Side-chain swaps in a minibinder against a halobacterial output domain-containing protein

The target is a halobacterial output domain-containing protein from Halobacteria, possibly a single domain of it, with this sequence: MSELQVDLRAAFEDEGYDVDDVTVNRDQVRIVLLAEGESASDLEAVTYGVVDEDDVLTMNVTTESVDGQGLSTVVTFRHRG

The starting design is a 91-residue minibinder: ESEKEKAERAARRKSEGTGVEVAEVYTAREALEIVKDVSLLPPESREIFLKYRDRVRELVEKNEREGVNSALLFWKEGGKWRLAVYQFPPN

In silico complex, binder last:
């Protein structure tokens, strides 16, 4: 587990979110929260507490169907390292 | 720029950020009409939508009340249809 994964999980957990998964695949970061309909601006703020906004590309916040879990909120972005 | 064009641009942003090819894009307004009449969807998207219809309605209605831009997206992944309500920036 990378330092980025650990830091992202900790940041979201400290804000009270139930984090299902954090993955980093090359420059792509995906955070899955066991919650529906969370505010994109709130989640972006948490993310920017961990990474520099200038290093983040194509951030997306969705509430989506995820295998076996119903709907989850997913934050994805590319991280320029 | 039209509401539909904004939603389509947002879907391309999702595809670029995740590598997922978004197959269908609907505006918040279109999504609420689909809630009322599922036959507005292609047949292959109806099953997954019916599973989440009430939750999609709640999310889209909340976003509309709060002035948050959203779109309803569908894509196929590993042989299964998926859907999402995507919140996107106003510009």
């Amino acid at each position: 587990m990378s330092e980025l994964q650990v830091d992202l999980r900790a940041a979201f957990e400290d804000e009270g979110y139930d984090v299902d998964d954090v993955t980093v695949n090359r420059d792509q970061v995906r955070i899955v929260l066991l919650a529906e309909g969370e505010s994109a601006s709130d989640l972006e703020a948490v993310t920017y507490g961990v990474v520099d906004e200038d290093d983040v590309l194509t951030m997306n916040v969705t509430t989506e169907s995820v295998d076996g879990q119903g709907l989850s909120t997913v934050v994805t972005f590319r991280h320029r390292g | 720029e039209s509401e539909k064009e904004k939603a389509e641009r947002a879907a391309r942003r999702k595809s670029e950020g995740t590598g997922v090819e978004v197959a269908e894009v609907y505006t918040a307004r279109e999504a609420l009409e689909i809630v009322k009449d599922v036959s507005l969807l292609p047949p292959e998207s109806r099953e997954i939508f019916l599973k989440y219809r009430d939750r999609v309605r709640e999310l889209v209605e909340k976003n509309e009340r709060e002035g948050v831009n959203s779109a309803l997206l569908f894509w196929k992944e590993g042989g299964k249809w998926r859907l999402a309500v995507y919140q996107f920036p106003p510009n």

All structures and binding outcomes described here are computed predictions, not measurements.

The first candidate carries Arg55Ser and Ala84Arg, and predicted affinity falls sharply. In the starting binder, helical Arg55 forms a salt bridge with target Glu36, while Ala84, on the third strand, lies against target Thr62 and Glu64. The variant cannot be placed reliably on the target. Lost charge pairing or crowding at the strand could be responsible.

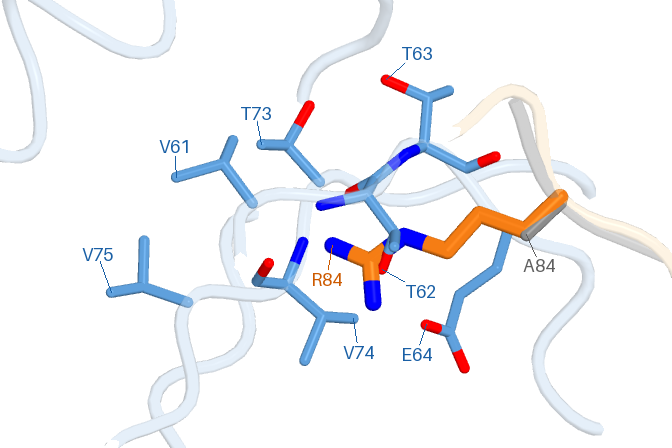
Ala84Arg laid onto the earlier pose near target Thr62, Thr63 and Glu64, with the old side chain gray, the new one orange and target residues blue. Throughout, dashed lines are the polar contacts of just the one model drawn; the description keeps to bonds found in a majority of the models.

Asn69His with Val85Ile is superior by the score and becomes the best design so far. Binder loop position 69 makes no lasting target contact, and Ile85 keeps valine's backbone hydrogen bonding with target Thr63. Elsewhere, binder Arg13 gains a hydrogen bond to the target's Met59 backbone, and Lys14 leaves target Thr62. These shifts do not clearly explain the gain.

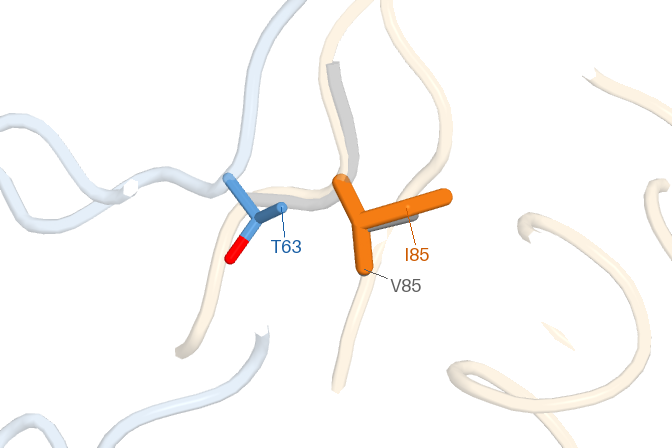
Val85Ile beside target Thr63.

With Lys14Tyr and Val35Ala added, predicted affinity rises, and both swaps are carried forward. Lys14, on the binder's first helix, forms a salt bridge with target Glu64 but sits near the like-charged target Arg30. Tyrosine hydrogen-bonds to Glu64 and rests on target Asn60 and Thr62, plausibly adding packing while relieving repulsion. Position 35 has no steady target contact, though an indirect contribution is possible.

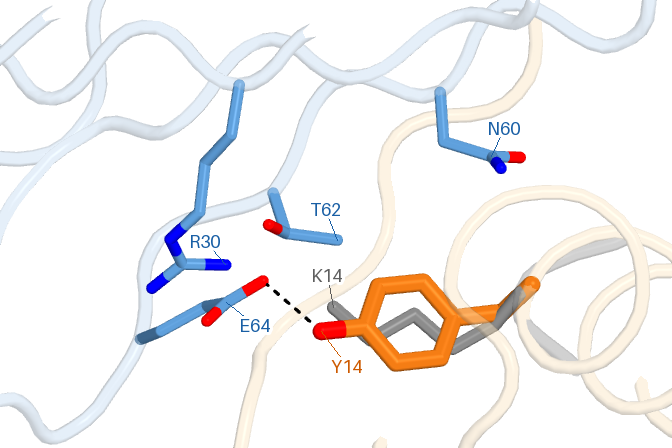
Lys14Tyr among target Arg30, Asn60, Thr62 and Glu64.

The pairing of Arg13Lys and Thr18Gln is computed to be strongly unfavorable. Both sit on the first helix. Lysine still touches target Thr58 but loses the hydrogen bonds Arg13 makes with target Met59 and Asn60. Gln18 stays against target Thr76 and adds hydrogen bonds to it and Arg30, which apparently do not compensate.

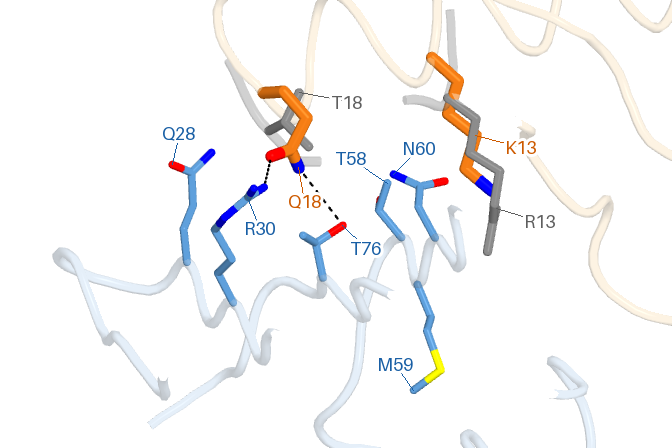
Arg13Lys and Thr18Gln near target Arg30, Thr58, Met59, Asn60 and Thr76.

A candidate with Trp75Asn and Leu83His is far inferior by the score. Trp75, on the binder's second strand, lies against target Glu64, a contact the smaller asparagine loses. His83 keeps the backbone pairing with target Ser65 but drops a further hydrogen bond to that residue, and binder Arg82 loses one too. The strand pairing may be less well supported.

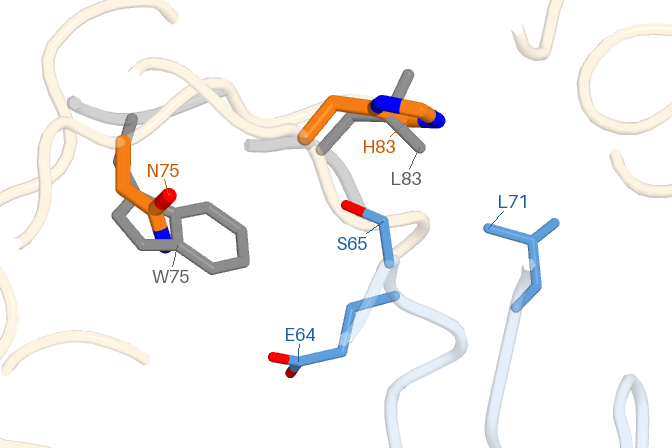
Leu83His and Trp75Asn near target Glu64, Ser65 and Leu71.

Predicted affinity falls steeply with Glu16Pro and Leu59Met. Binder Glu16 rests on target Thr58, whereas proline only grazes target Arg30. Proline tends to distort helices, which could explain why neighboring Arg13 and Thr18 also lose contacts. On the third helix, Met59 keeps leucine's contact with target Thr63 and trades Gly37 for Leu71.

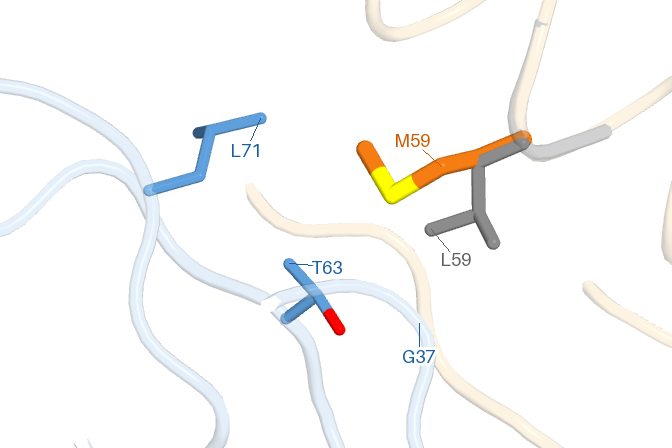
Leu59Met near target Gly37, Thr63 and Leu71.

Gly17Gln together with Ala84His is computed to be highly unfavorable, and no dependable complex emerges. Binder Gly17 lies just within reach of target Gln28, Thr58, Asn60 and Arg78, while Ala84 sits against target Thr62 and Glu64. Both swaps enlarge a small residue close to the target, so either could cause crowding.

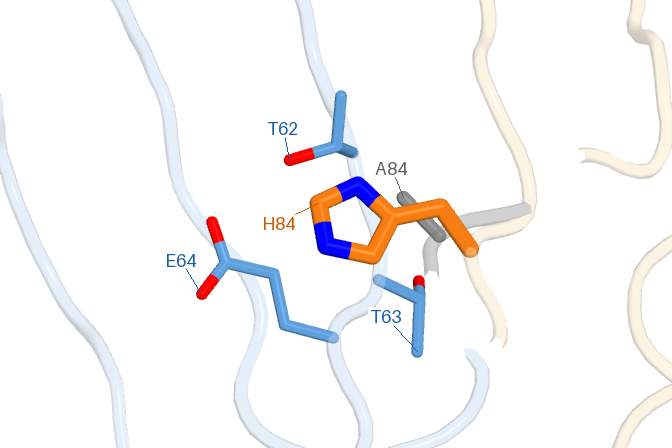
Ala84His beside target Thr62, Thr63 and Glu64.

Lys6Leu with Ile85Val, which restores the original valine, is superior by the score and becomes the best design so far. Binder position 6 has no steady target contact, and the backbone of position 85 pairs with target Thr63 as before. Binder Arg13 and Tyr14 even lose some packing, so the contacts leave the gain unexplained.

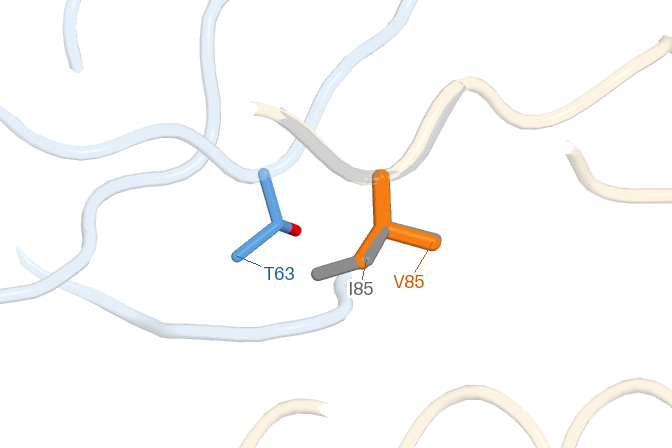
Ile85Val beside target Thr63.

When Trp75Asn is combined with Tyr86Trp, predicted affinity falls. Trp86 preserves tyrosine's hydrogen bond to target Asn60 and its packing on Asn60 and Thr62. However, Asn75 again gives up target Glu64, and binder Gln87 loses contact with target Ser39 and Ala40. The larger ring may disturb its neighbor, although the two swaps cannot be separated.

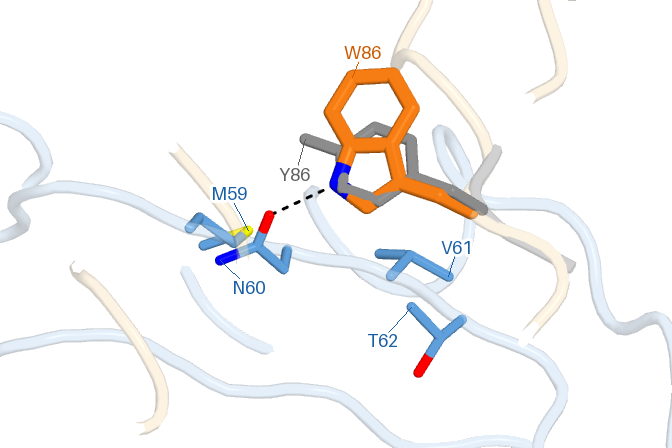
Tyr86Trp near target Asn60, Val61 and Thr62.

The combination of Leu59Phe and Leu83Lys is much inferior by the score and yields no reliable binding arrangement. Binder Leu59 normally fits against target Gly37 and Thr63, and the Leu83 backbone pairs with target Ser65. A bulky ring at the first site or a charge at the second may be hard to accommodate.

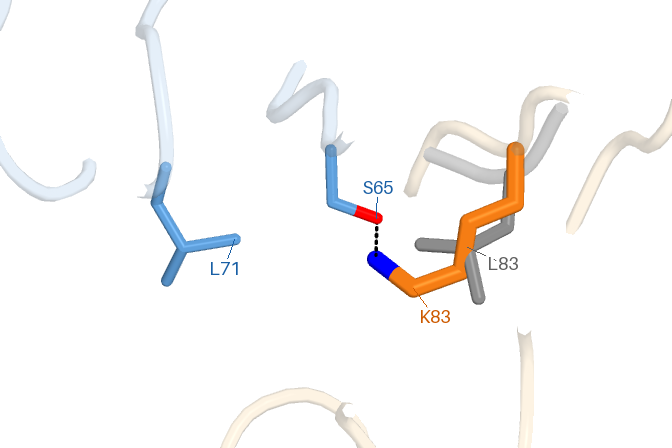
Leu83Lys near target Ser65 and Leu71.

For Leu59Gln with Ala84Thr, predicted affinity falls a long way, and the binder's placement is again uncertain. Glutamine puts a polar group where leucine meets target Gly37 and Thr63. Threonine adds a branch where alanine meets target Thr62 and Glu64, and even this modest enlargement may be too much.

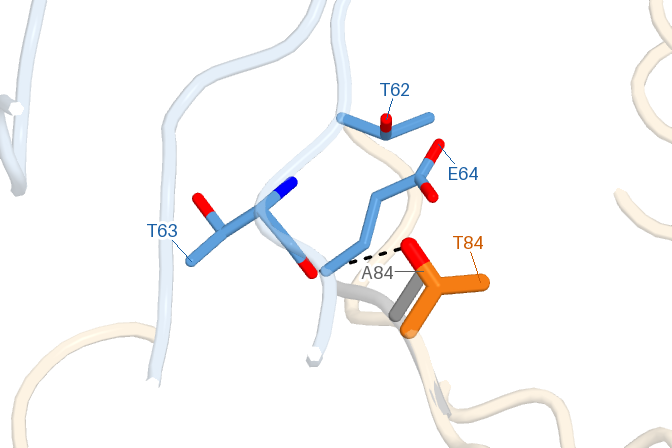
Ala84Thr beside target Thr62, Thr63 and Glu64.

Arg55Phe and Leu59Asp, both on the third helix, are computed to be unfavorable as a pair. Phenylalanine spreads across target Glu36, Gly37, Thr63 and Leu71 but cannot form arginine's salt bridge with Glu36. Asp59 loses Thr63 and only brushes Gly37. The ring's broader packing seems not to repay these losses.

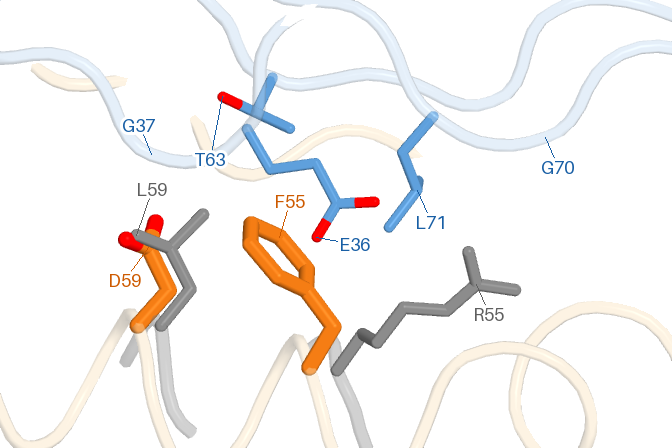
Arg55Phe and Leu59Asp near target Glu36, Gly37, Thr63 and Leu71.

With Tyr14Glu and Leu83Met, the design is far inferior by the score. Binder Tyr14 lies on target Thr62 and hydrogen-bonds to Glu64, whereas glutamate loses both interactions and brings a negative charge near Glu64. Met83 retains leucine's hydrogen bonds with target Ser65, so repulsion and lost packing at position 14 are the likelier cause.

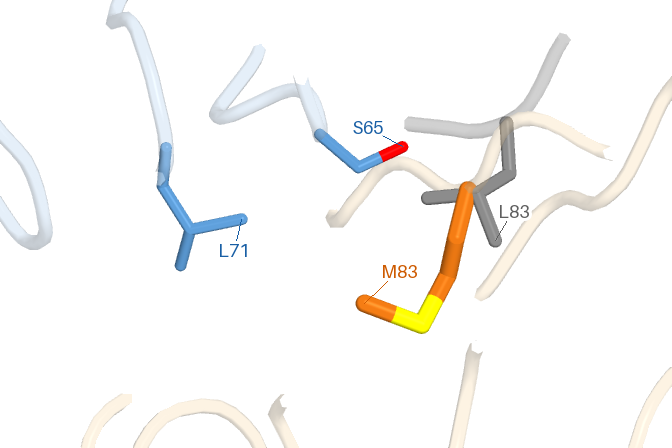
Leu83Met near target Ser65 and Leu71.

Predicted affinity falls for the candidate bearing Arg13Tyr and Glu16Asn. Tyr13 touches target Thr58 and keeps a backbone hydrogen bond to Asn60, but lacks arginine's bond to the Met59 backbone. The shorter Asn16 hardly reaches Thr58, where glutamate rests. Both changes may loosen the first helix's hold.

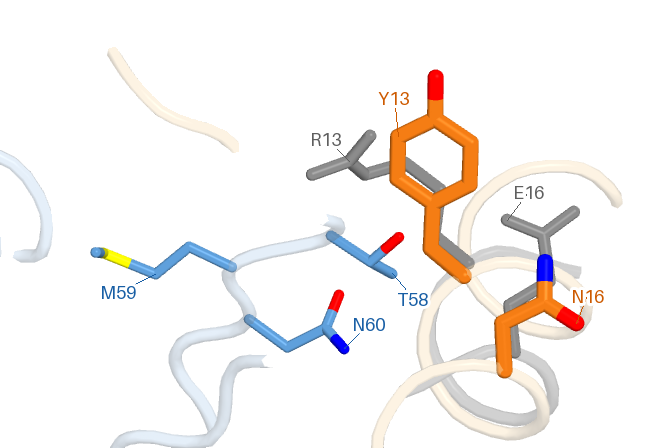
Arg13Tyr and Glu16Asn near target Thr58, Met59 and Asn60.

Swapping in Arg55Tyr and Lys80Ala is computed to be unfavorable. Tyrosine lies against target Glu36, Thr63 and Leu71 without arginine's salt bridge to Glu36. Alanine, on the third strand, gives up lysine's salt bridge to target Asp67. Removing positive partners for these acidic residues plausibly outweighs the added packing.

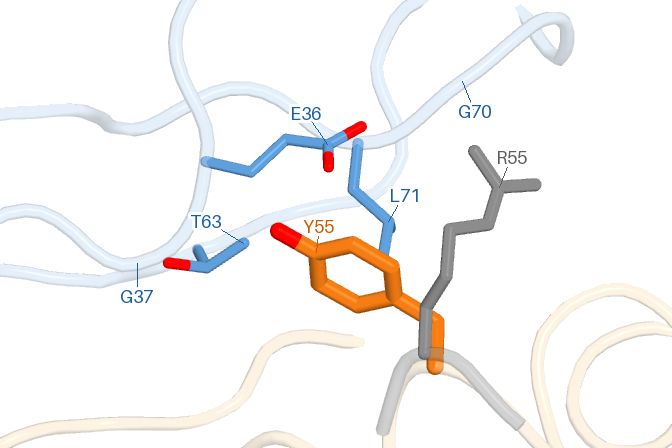
Arg55Tyr near target Glu36, Thr63 and Leu71.

Lys62Tyr plus Gln87Trp is markedly inferior by the score. Binder position 62 only skims target Gly37 in either form. Gln87 hydrogen-bonds to the backbone of target Glu38 and Ala40. Tryptophan loses those bonds, although it packs widely and bonds to target Thr63, and binder Leu59 comes off Gly37. This site appears to favor a polar fit over bulk.

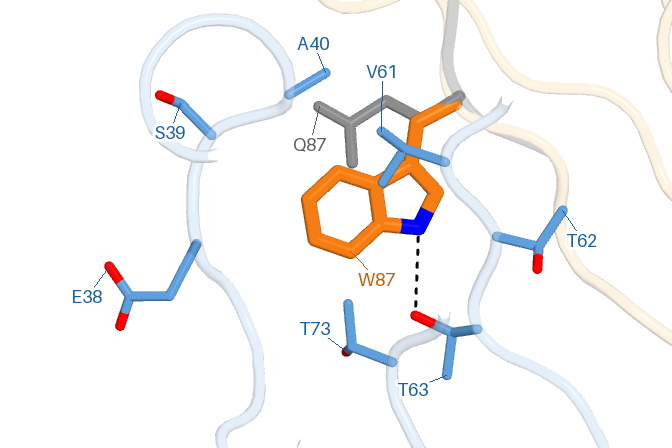
Gln87Trp among target Glu38, Ser39, Ala40, Val61 and Thr63.

Gly17Asn with Tyr86Phe makes predicted affinity fall considerably. Asn17 gains hydrogen bonds with target Gln28 and Thr58, but neighboring Thr18 loses target Thr76, perhaps because the helix is displaced. Phe86 still covers target Asn60 and Thr62, yet has no hydroxyl to bond with Asn60. Binder Trp75 also loses its contact with target Glu64.

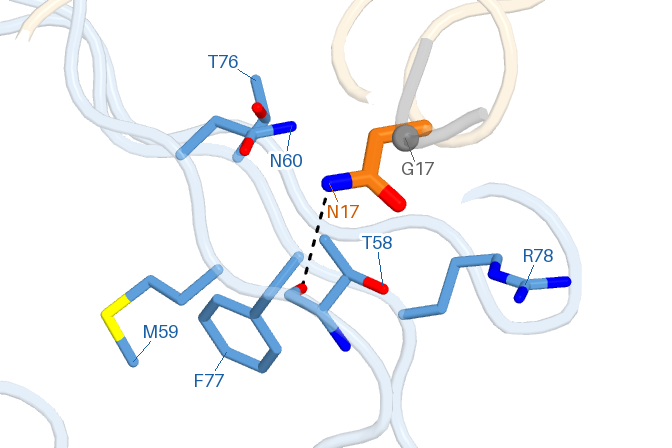
Gly17Asn near target Thr58, Asn60, Thr76 and Arg78.

The swaps Ala84Leu and Tyr86Glu are computed to be very unfavorable, leaving no trustworthy model of the complex. Leucine adds bulk where alanine meets target Thr62 and Glu64. Glutamate replaces the ring covering target Asn60 and Thr62 with a negative charge, facing an already acidic target. Either could disrupt the strand pairing.

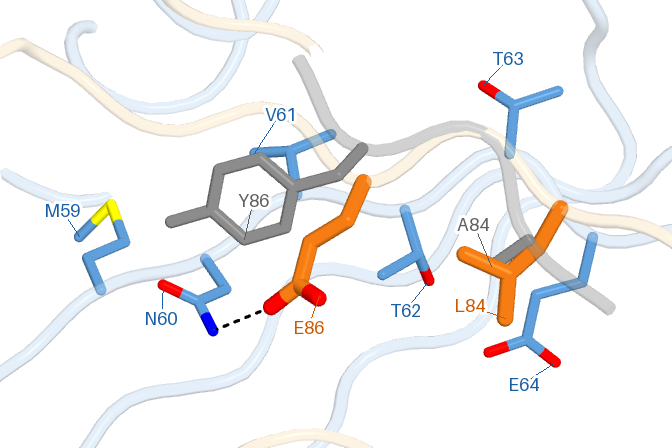
Tyr86Glu and Ala84Leu along target Asn60, Thr62 and Glu64.

With His69Ile and Gln87Arg, predicted affinity falls heavily. Binder position 69 remains without steady target contact. Arg87 keeps the bonds to target Glu38 and Val61 and adds others to Gly37 and Thr63, but abandons Ser39 and Ala40. As with Trp87, binder Leu59 loses Gly37, suggesting that larger residues fit this corner poorly.

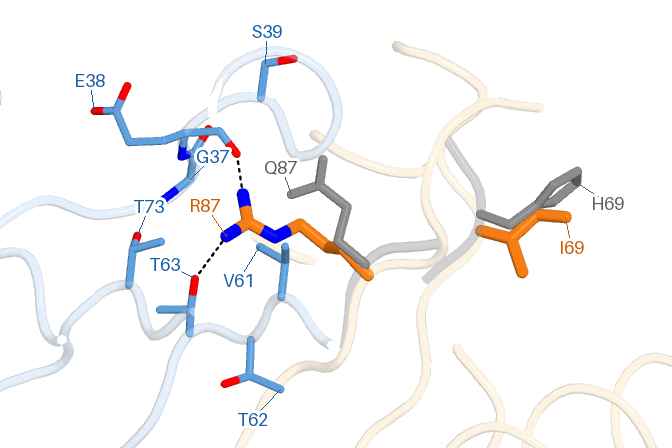
Gln87Arg and His69Ile, with target Gly37, Glu38, Ser39, Val61 and Thr63.

The best design overall carries Lys6Leu, Lys14Tyr, Val35Ala and Asn69His. It is far superior to the start by the score, and its predicted interface is confident. Its sequence is: ESEKELAERAARRYSEGTGVEVAEVYTAREALEIAKDVSLLPPESREIFLKYRDRVRELVEKNEREGVHSALLFWKEGGKWRLAVYQFPPN

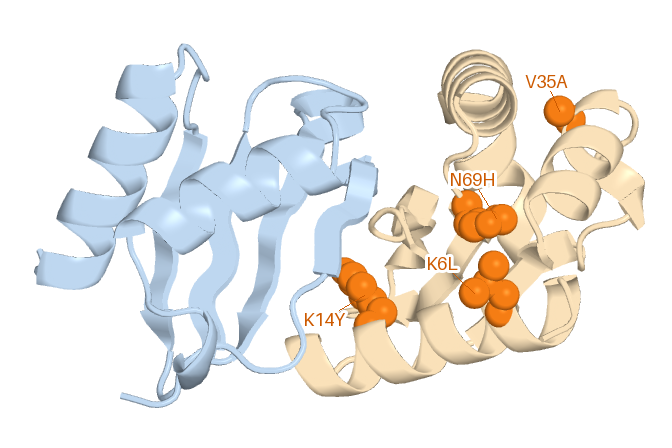
The final complex, with the target pale blue, the binder pale orange and side chains that differ from the start as orange spheres.

Because swaps come in pairs, the preferences at individual positions are inferences. The predictions favor a binder strand that pairs through the backbone of Leu83, Val85 and Gln87 with target Ser65, Thr63 and Val61. Position 84 appears to need a small side chain, since every candidate that enlarges alanine lacks a reliable complex. Position 86 suits an aromatic ring that can hydrogen-bond to target Asn60, and position 87 suits glutamine reaching the backbone of target Glu38 and Ala40.

Around this strand, the predictions favor arginine at 13 for the target's Met59 backbone, neutral aromatic tyrosine at 14 for Thr62 and Glu64, and the original Glu16, Gly17 and Thr18. They also favor positive charges at 55 and 80 for target Glu36 and Asp67, leucine at 59 against Gly37 and Thr63, and tryptophan at 75 against Glu64. Binder Tyr52 and Arg82 contact the target around Ser65 but are untested. The changes to avoid are added bulk at 17, 84 or 87, acidic residues at 14 or 86, proline within the first helix, and trading salt bridges or well-placed hydrogen bonds for broader packing.